The target is a peptidase.

Target sequence: MRTIISYKTIFEVAPESRKKLRYLAELVRKELGIATDKKYIDITWVLERLDVLDSNYSFEIVPDEQLEAGVQAQTDVTKNTIYIKESVYEGAIQNNGRDRMTIAHEMLHLILHQPASLTLFRRTDDLPLYKNPEWQAECFAGELLMPYDQIKNMTEEEIVAQCKVSERAAHYQKTHI

Starting binder sequence: DPEADALAVLIEELMDDARAEPFTEEQRDRILGFLEEAKEAVREYLASGGRDQKALKKAQSNYTWAKIFYKLAVFDQQ

Structure prediction before any mutation:
Amino acid sequence: MRTIISYKTIFEVAPESRKKLRYLAELVRKELGIATDKKYIDITWVLERLDVLDSNYSFEIVPDEQLEAGVQAQTDVTKNTIYIKESVYEGAIQNNGRDRMTIAHEMLHLILHQPASLTLFRRTDDLPLYKNPEWQAECFAGELLMPYDQIKNMTEEEIVAQCKVSERAAHYQKTHI
Amino acid sequence: DPEADALAVLIEELMDDARAEPFTEEQRDRILGFLEEAKEAVREYLASGGRDQKALKKAQSNYTWAKIFYKLAVFDQQ
């Protein structure tokens, strides 16, 4: 799975849909014990606590060569496990925004594969605008890492600096408030 | 076991709440499905004499998702 989902190829989420994903992100942050005024989330700390949401969850840091070239992290739903390249994990520790988004994105693929989570985003039970599961996961990860109430009055530069996300992620989030 | 007993009470309370809300059948069945899984996991934990930590985590995570879907269902009523 690529670390960057093309925001330009993803259809715009309707305001109702974005509001619902925003609320879901808020609820998830609350269940993880993350304070509502926190702008920065240590995603590796979150990775270690994700079993609050999924009792059978695990993750493994693997040598980079164990995953295919261009695949930075991968979710194996049959083992309920996230595999993360060592370089991506180390980059996230060093606050590389792209690597942090990669991990957040992959975590949310696992969350979305929960039986009830999948029905939340399914076409028949969900918003008709959700045509791309990768886009849905990236949008949700953005809401998790860049909480609306904290960033709505920030510049893109402030969002990058304070939330430790990529410039592209900050731009997308800011233009879709 | 006070942690498991407290969780069992919370599960039953949320089941009662979900049954009383004007949710759609689909919304209610989803919430109750999580709560039934949580309830069964509590029973498994207690049957183990408090040794099956995996069952306790399963109960907690299913209860957490039930809470989330309950709140999302309330959100949808607006």

Every structure and binding outcome here was computed, and none was measured in an experiment.

The first candidate introduced K71N into the binder, and what we saw was looser predicted binding. K71 lay against the target's Y23 and L27, close to the like charge of its K30. Asparagine kept both contacts and removed that charge pairing, but perhaps its short, polar side chain covered those residues less well than lysine's long stem.

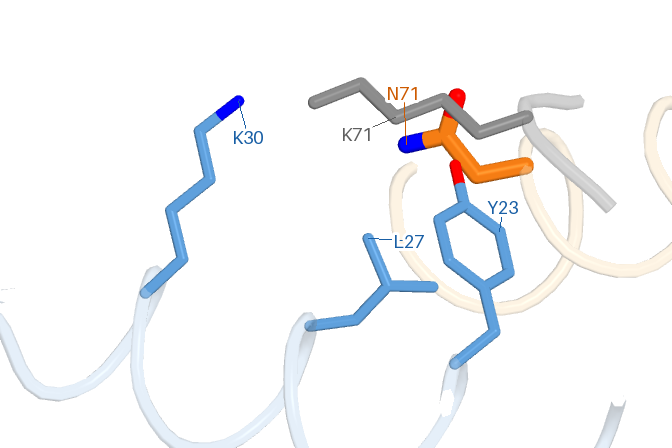
K71N near the target's Y23, L27 and K30, with the old side chain in gray, the new one in orange and target residues in blue. Dashes in these pictures mark polar contacts in a single prediction; the text goes by what most predictions agree on, which may be fewer bonds.

With F75R, predicted affinity fell far below that of the parent, the best design so far. F75 had rested against the target's K19, K20 and Y23, and with arginine the complex could not be modelled reliably. Trading an aromatic ring for a positive charge beside two lysines was a plausible cause.

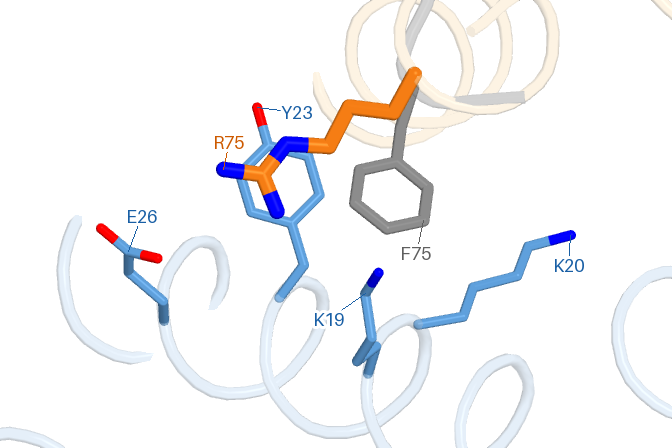
F75R laid onto the parent's pose, with the target's K19, K20, Y23 and E26.

The short version for T64V was likely better binding. Threonine and valine both touched the target's E31, so the contacts did not explain the gain. Valine has a similar shape with a methyl in place of the hydroxyl, which may have been easier to bury or better suited to the binder's third helix. This candidate became the parent.

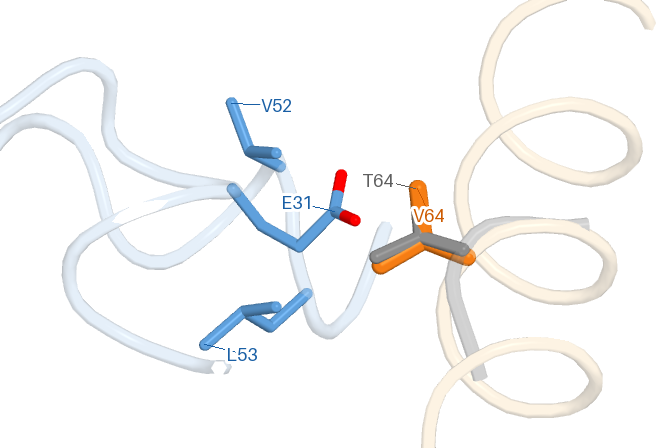
T64V with the target's E31, V52 and L53.

On the next prediction, K71N, now alongside V64, made binding much weaker. Asparagine again touched the target's Y23 and L27, while the binder's S61 and F69 picked up contacts with the target's S55 and L112. Those additions did not rescue it, and lysine was preferred in both backgrounds despite the nearby positive charge.

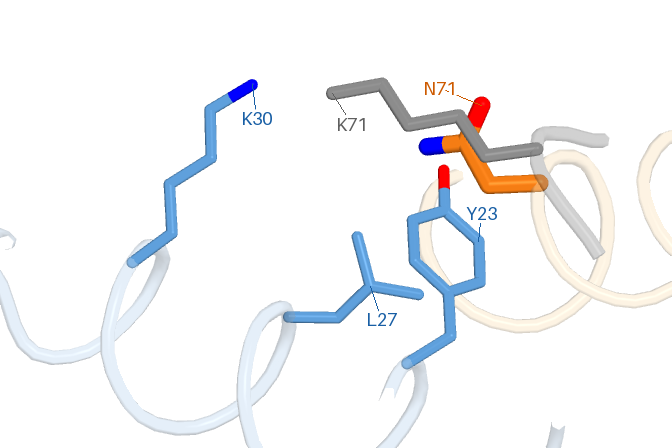
K71N in the V64 background, with the target's Y23, L27 and K30.

The binder bearing D76E badly underperformed the parent in the modelling. D76 formed a salt bridge with the target's K20, and glutamate kept the bridge while also packing against that lysine. Nothing in these contacts accounted for the drop, though the extra length and flexibility may have carried a cost.

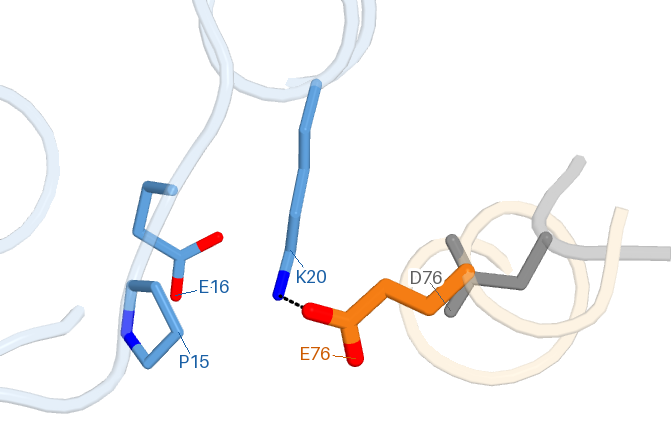
D76E with the target's P15, E16 and K20.

When I68V was introduced, the model showed much looser binding. I68 sat against the target's L27 and E31, whereas valine, one carbon smaller, only grazed L24, L27 and E31. The binder shifted, its F69 meeting the target's I111 and L112 and its K67 losing a salt bridge to E31. Isoleucine's extra reach apparently helped seat the helix.

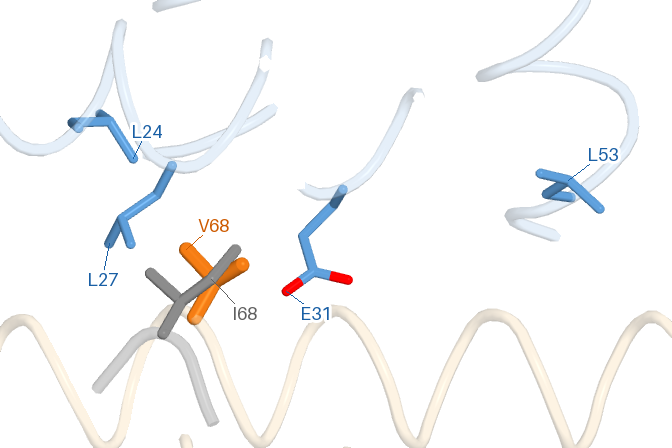
I68V with the target's L24, L27, E31 and L53.

For K57H, computed affinity was sharply diminished versus the parent. K57 made a salt bridge with the target's D51, which histidine hardly reached. Being shorter and mostly uncharged at neutral pH, histidine was probably a poor partner for the aspartate.

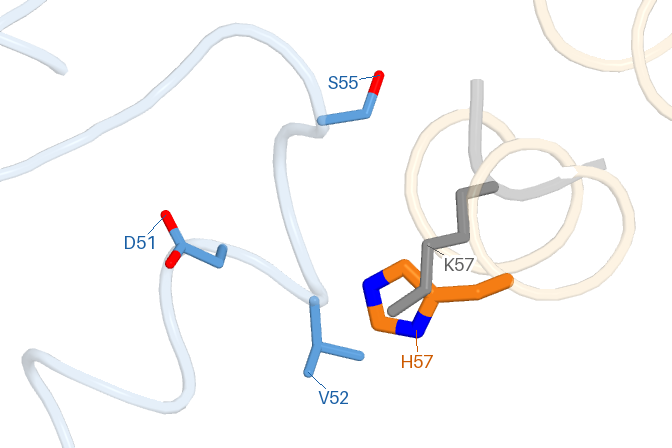
K57H with the target's D51, V52 and S55.

In short, F75A meant likely far worse binding. Alanine removed the ring that had covered the target's K19, K20 and Y23, and no dependable binding arrangement emerged. Since this swap added no charge, it suggested that losing the ring was damaging in itself.

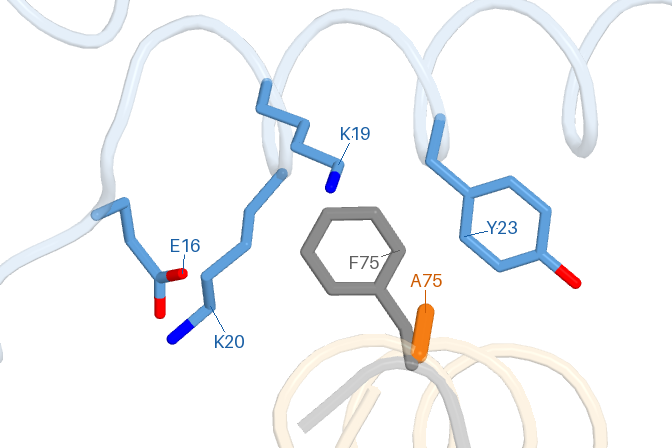
F75A with the target's E16, K19, K20 and Y23.

As predicted here, W65M made binding stronger. W65 had touched the target's L53 and I111 and donated a hydrogen bond to the L53 backbone, while methionine kept only the packing against L53. Elsewhere, the binder's R30 gained a hydrogen bond to the target's S117, and its S61 gained packing and a backbone hydrogen bond at the target's S55, although its L72 lost touch with the target's L27. A slimmer, flexible side chain may have let the neighbors settle more comfortably. The parent now carried both V64 and M65.

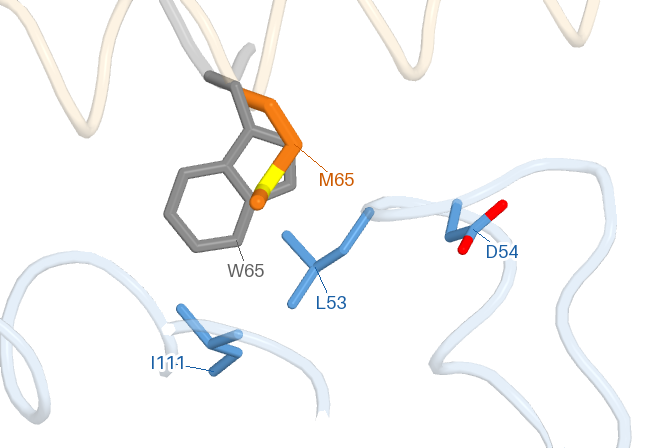
W65M with the target's L53, D54 and I111.

The candidate bearing L72N fell well short of the parent in predicted binding. L72 packed against the target's K20 and L24, while asparagine hydrogen-bonded to the K20 backbone and touched Y23. The binder also lost contacts from its K71 to Y23, its F75 to K20 and its R30 to S117. One new polar bond seemed poor compensation for a well-placed hydrophobic side chain.

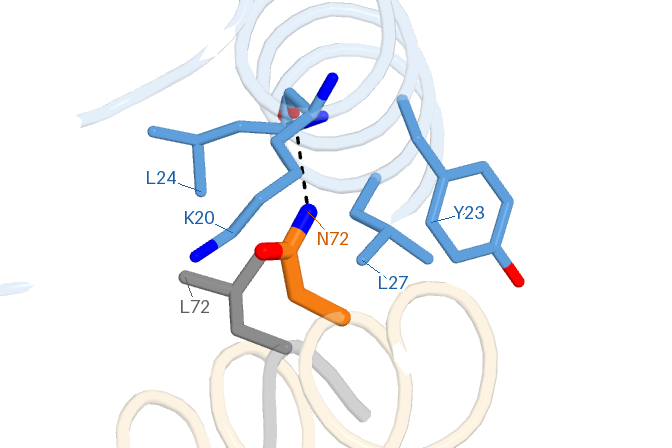
L72N with the target's K20, Y23, L24 and L27.

Introducing M65R left predicted binding about steady. Arginine kept the packing against the target's L53, added hydrogen bonds to the backbones of L53, L110 and I111, and formed a salt bridge with D54. The binder's R30, however, lost its bond to the target's S117. That loss and the cost of stripping water from a charged group may have offset the gains, and the parent kept methionine.

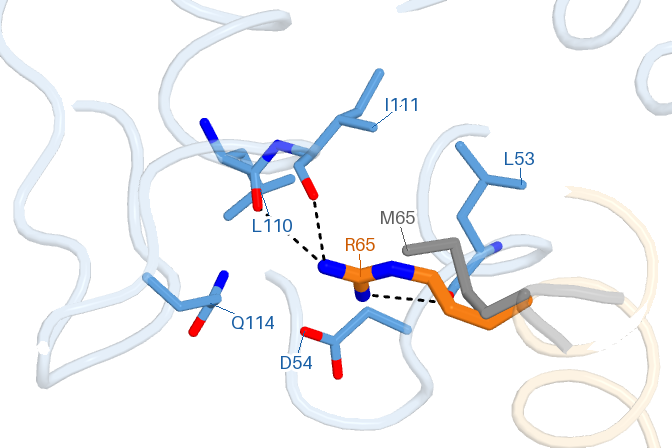
M65R with the target's L53, D54, L110, I111 and Q114.

After R30I, modelled affinity stood far below the parent's. R30, on the binder's second helix, had reached across to hydrogen-bond with the target's S117. Isoleucine cannot make that bond and only brushed the target's A116, and the binder moved on the surface. M65R had lost the same bond without a net penalty, so the shift may have mattered as well.

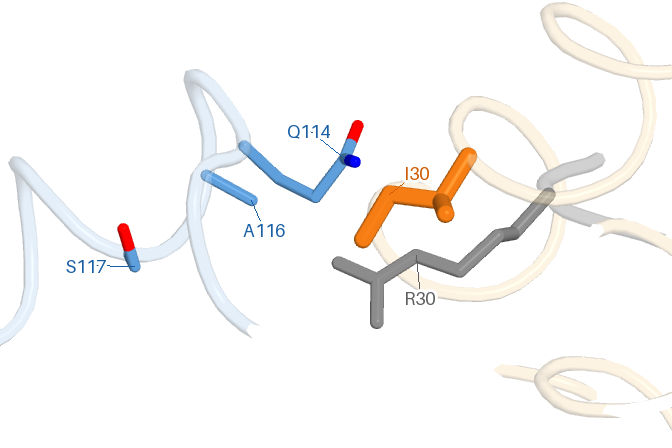
R30I with the target's Q114, A116 and S117.

The short version for M65L was likely worse binding. Leucine touched the target's L53 just as methionine had, leaving no obvious explanation in the contacts. Methionine and arginine, the two residues that fared best here, are both unbranched near the backbone and flexible, so the site may have preferred a side chain able to bend into place.

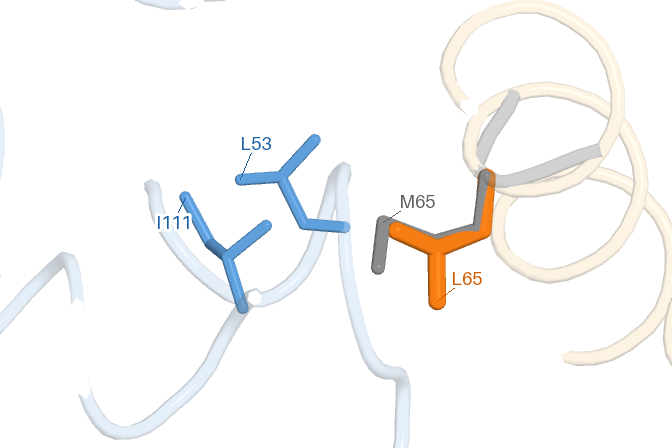
M65L with the target's L53 and I111.

On this prediction, K67R weakened binding. Both lysine and arginine formed a salt bridge with the target's E31, so the reason was unclear. Arginine's broad, flat tip may have fitted less easily than lysine's compact one.

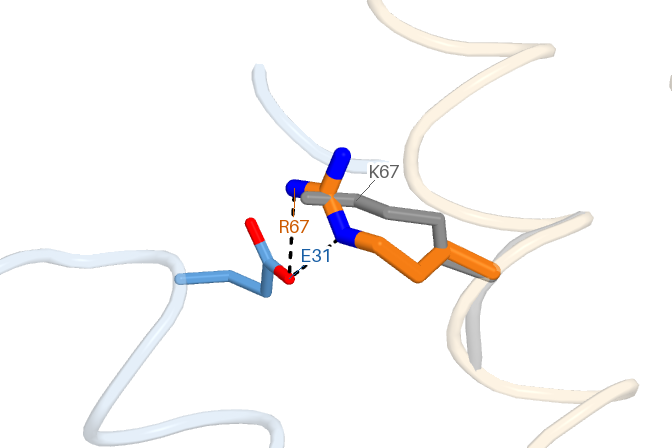
K67R with the target's E31.

The binder bearing L72F underperformed the parent in the calculation. Phenylalanine kept leucine's contacts with the target's K20 and L24 and extended to E16 and L112, yet touching more of the target did not help. Read together with L72N, this suggested a site that preferred a hydrophobic residue of about leucine's size.

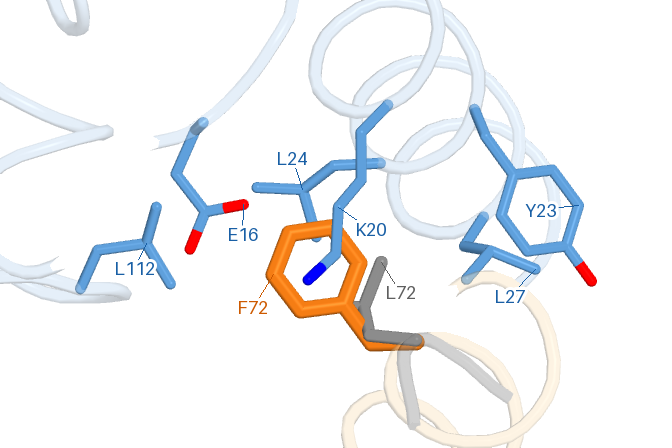
L72F with the target's E16, K20, Y23, L24, L27 and L112.

When F75K went in, we saw far looser predicted binding. The model found no trustworthy placement for the binder once the ring against the target's K19, K20 and Y23 was gone. Charge repulsion may have contributed, but arginine, alanine and lysine all shared the loss of a broad aromatic surface.

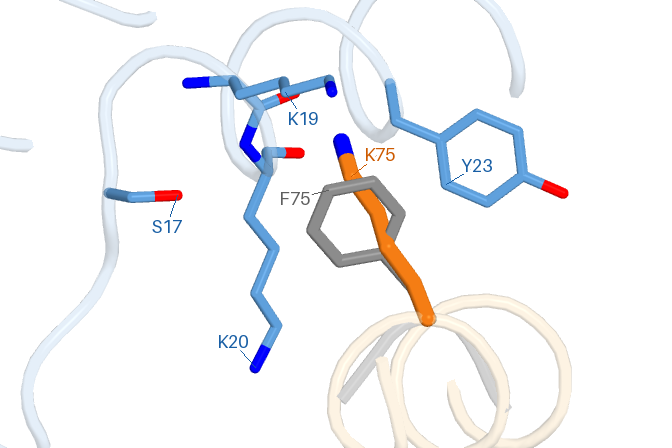
F75K laid onto the parent's pose, with the target's S17, K19, K20 and Y23.

With K57D, expected affinity dropped relative to the parent. Lysine had packed against the target's D51 and formed a salt bridge with it, while aspartate merely skimmed S55. The binder's R30 also lost its bond to the target's S117, and its S61 came away from the target's L53. Reversing the charge hurt less than histidine had in an earlier parent, so the missing bridge looked a better common explanation than repulsion.

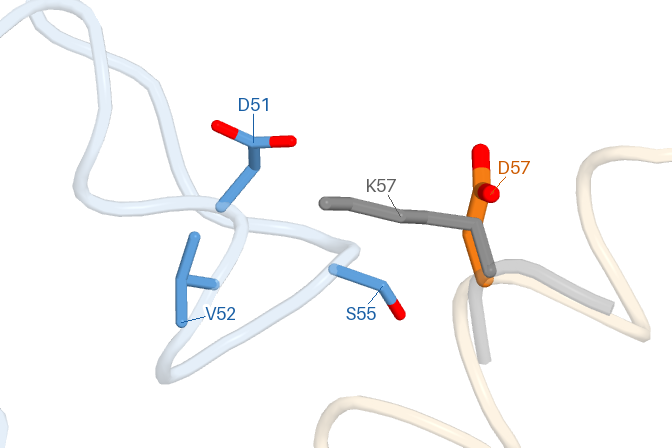
K57D with the target's D51, V52 and S55.

D76K, in brief, meant likely much worse binding. D76 had packed against the target's K20 and paired with its charge, and with lysine there the predicted complex became too uncertain to read. The swap presumably turned attraction into repulsion, though D76E had shown that a negative charge alone was not enough.

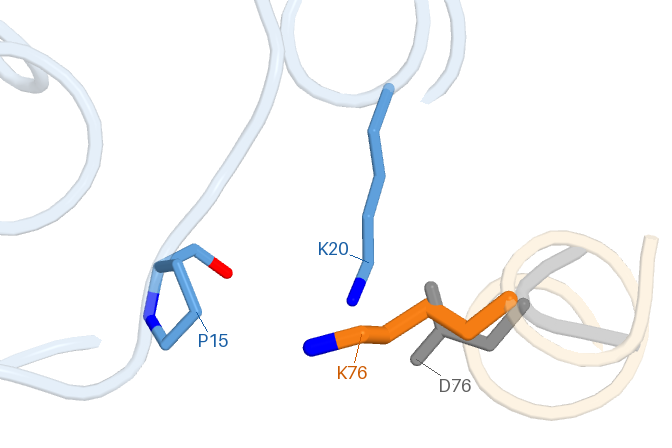
D76K laid onto the parent's pose, with the target's P15 and K20.

The best design overall carried T64V and W65M. It was predicted to bind far better than the starting design, and its interface was modelled with confidence.

Final binder sequence: DPEADALAVLIEELMDDARAEPFTEEQRDRILGFLEEAKEAVREYLASGGRDQKALKKAQSNYVMAKIFYKLAVFDQQ

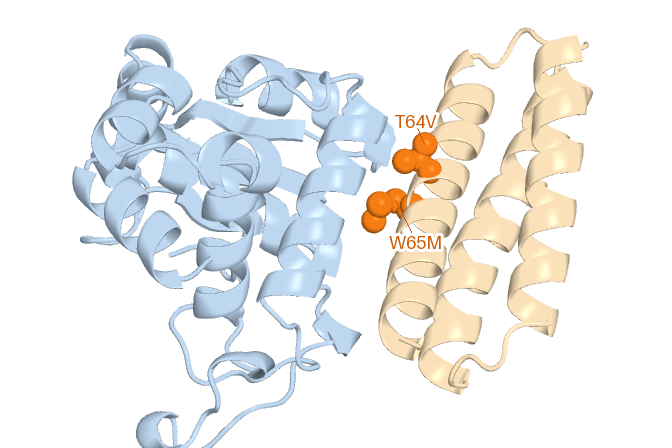
The whole final complex, with the target in pale blue, the binder in pale orange and the side chains that differ from the start as orange spheres.

The predictions favored a binder whose third helix laid closely fitting nonpolar side chains along the target helix running from K19 to E31. On the binder, that meant an aromatic ring at 75 against the target's K19, K20 and Y23, leucine at 72 against K20 and L24, and isoleucine at 68 against L27 and E31. Valine was preferred to threonine at binder position 64, beside the target's E31. Position 65 did best with a long, flexible side chain against the target's L53, either methionine or arginine.

Around this core, the models favored three salt bridges, from the binder's K57 to the target's D51, from its K67 to E31 and from its D76 to K20. They also preferred lysine at binder position 71, across the target's Y23 and L27, and arginine at 30, reaching the target's S117. The binder's S61 and F69 made supporting contacts near the target's S55 and L112, but were never varied.

The swaps to avoid, on these predictions, were those that removed the ring at binder position 75, shortened 68, 71 or 30, made 72 polar or bulkier, or broke the charge pairs. Even conservative swaps such as D76E, K67R and M65L were disfavored, and extra contacts did not reliably improve predicted binding. This target appeared to care about the length and shape of a side chain as well as its chemical class.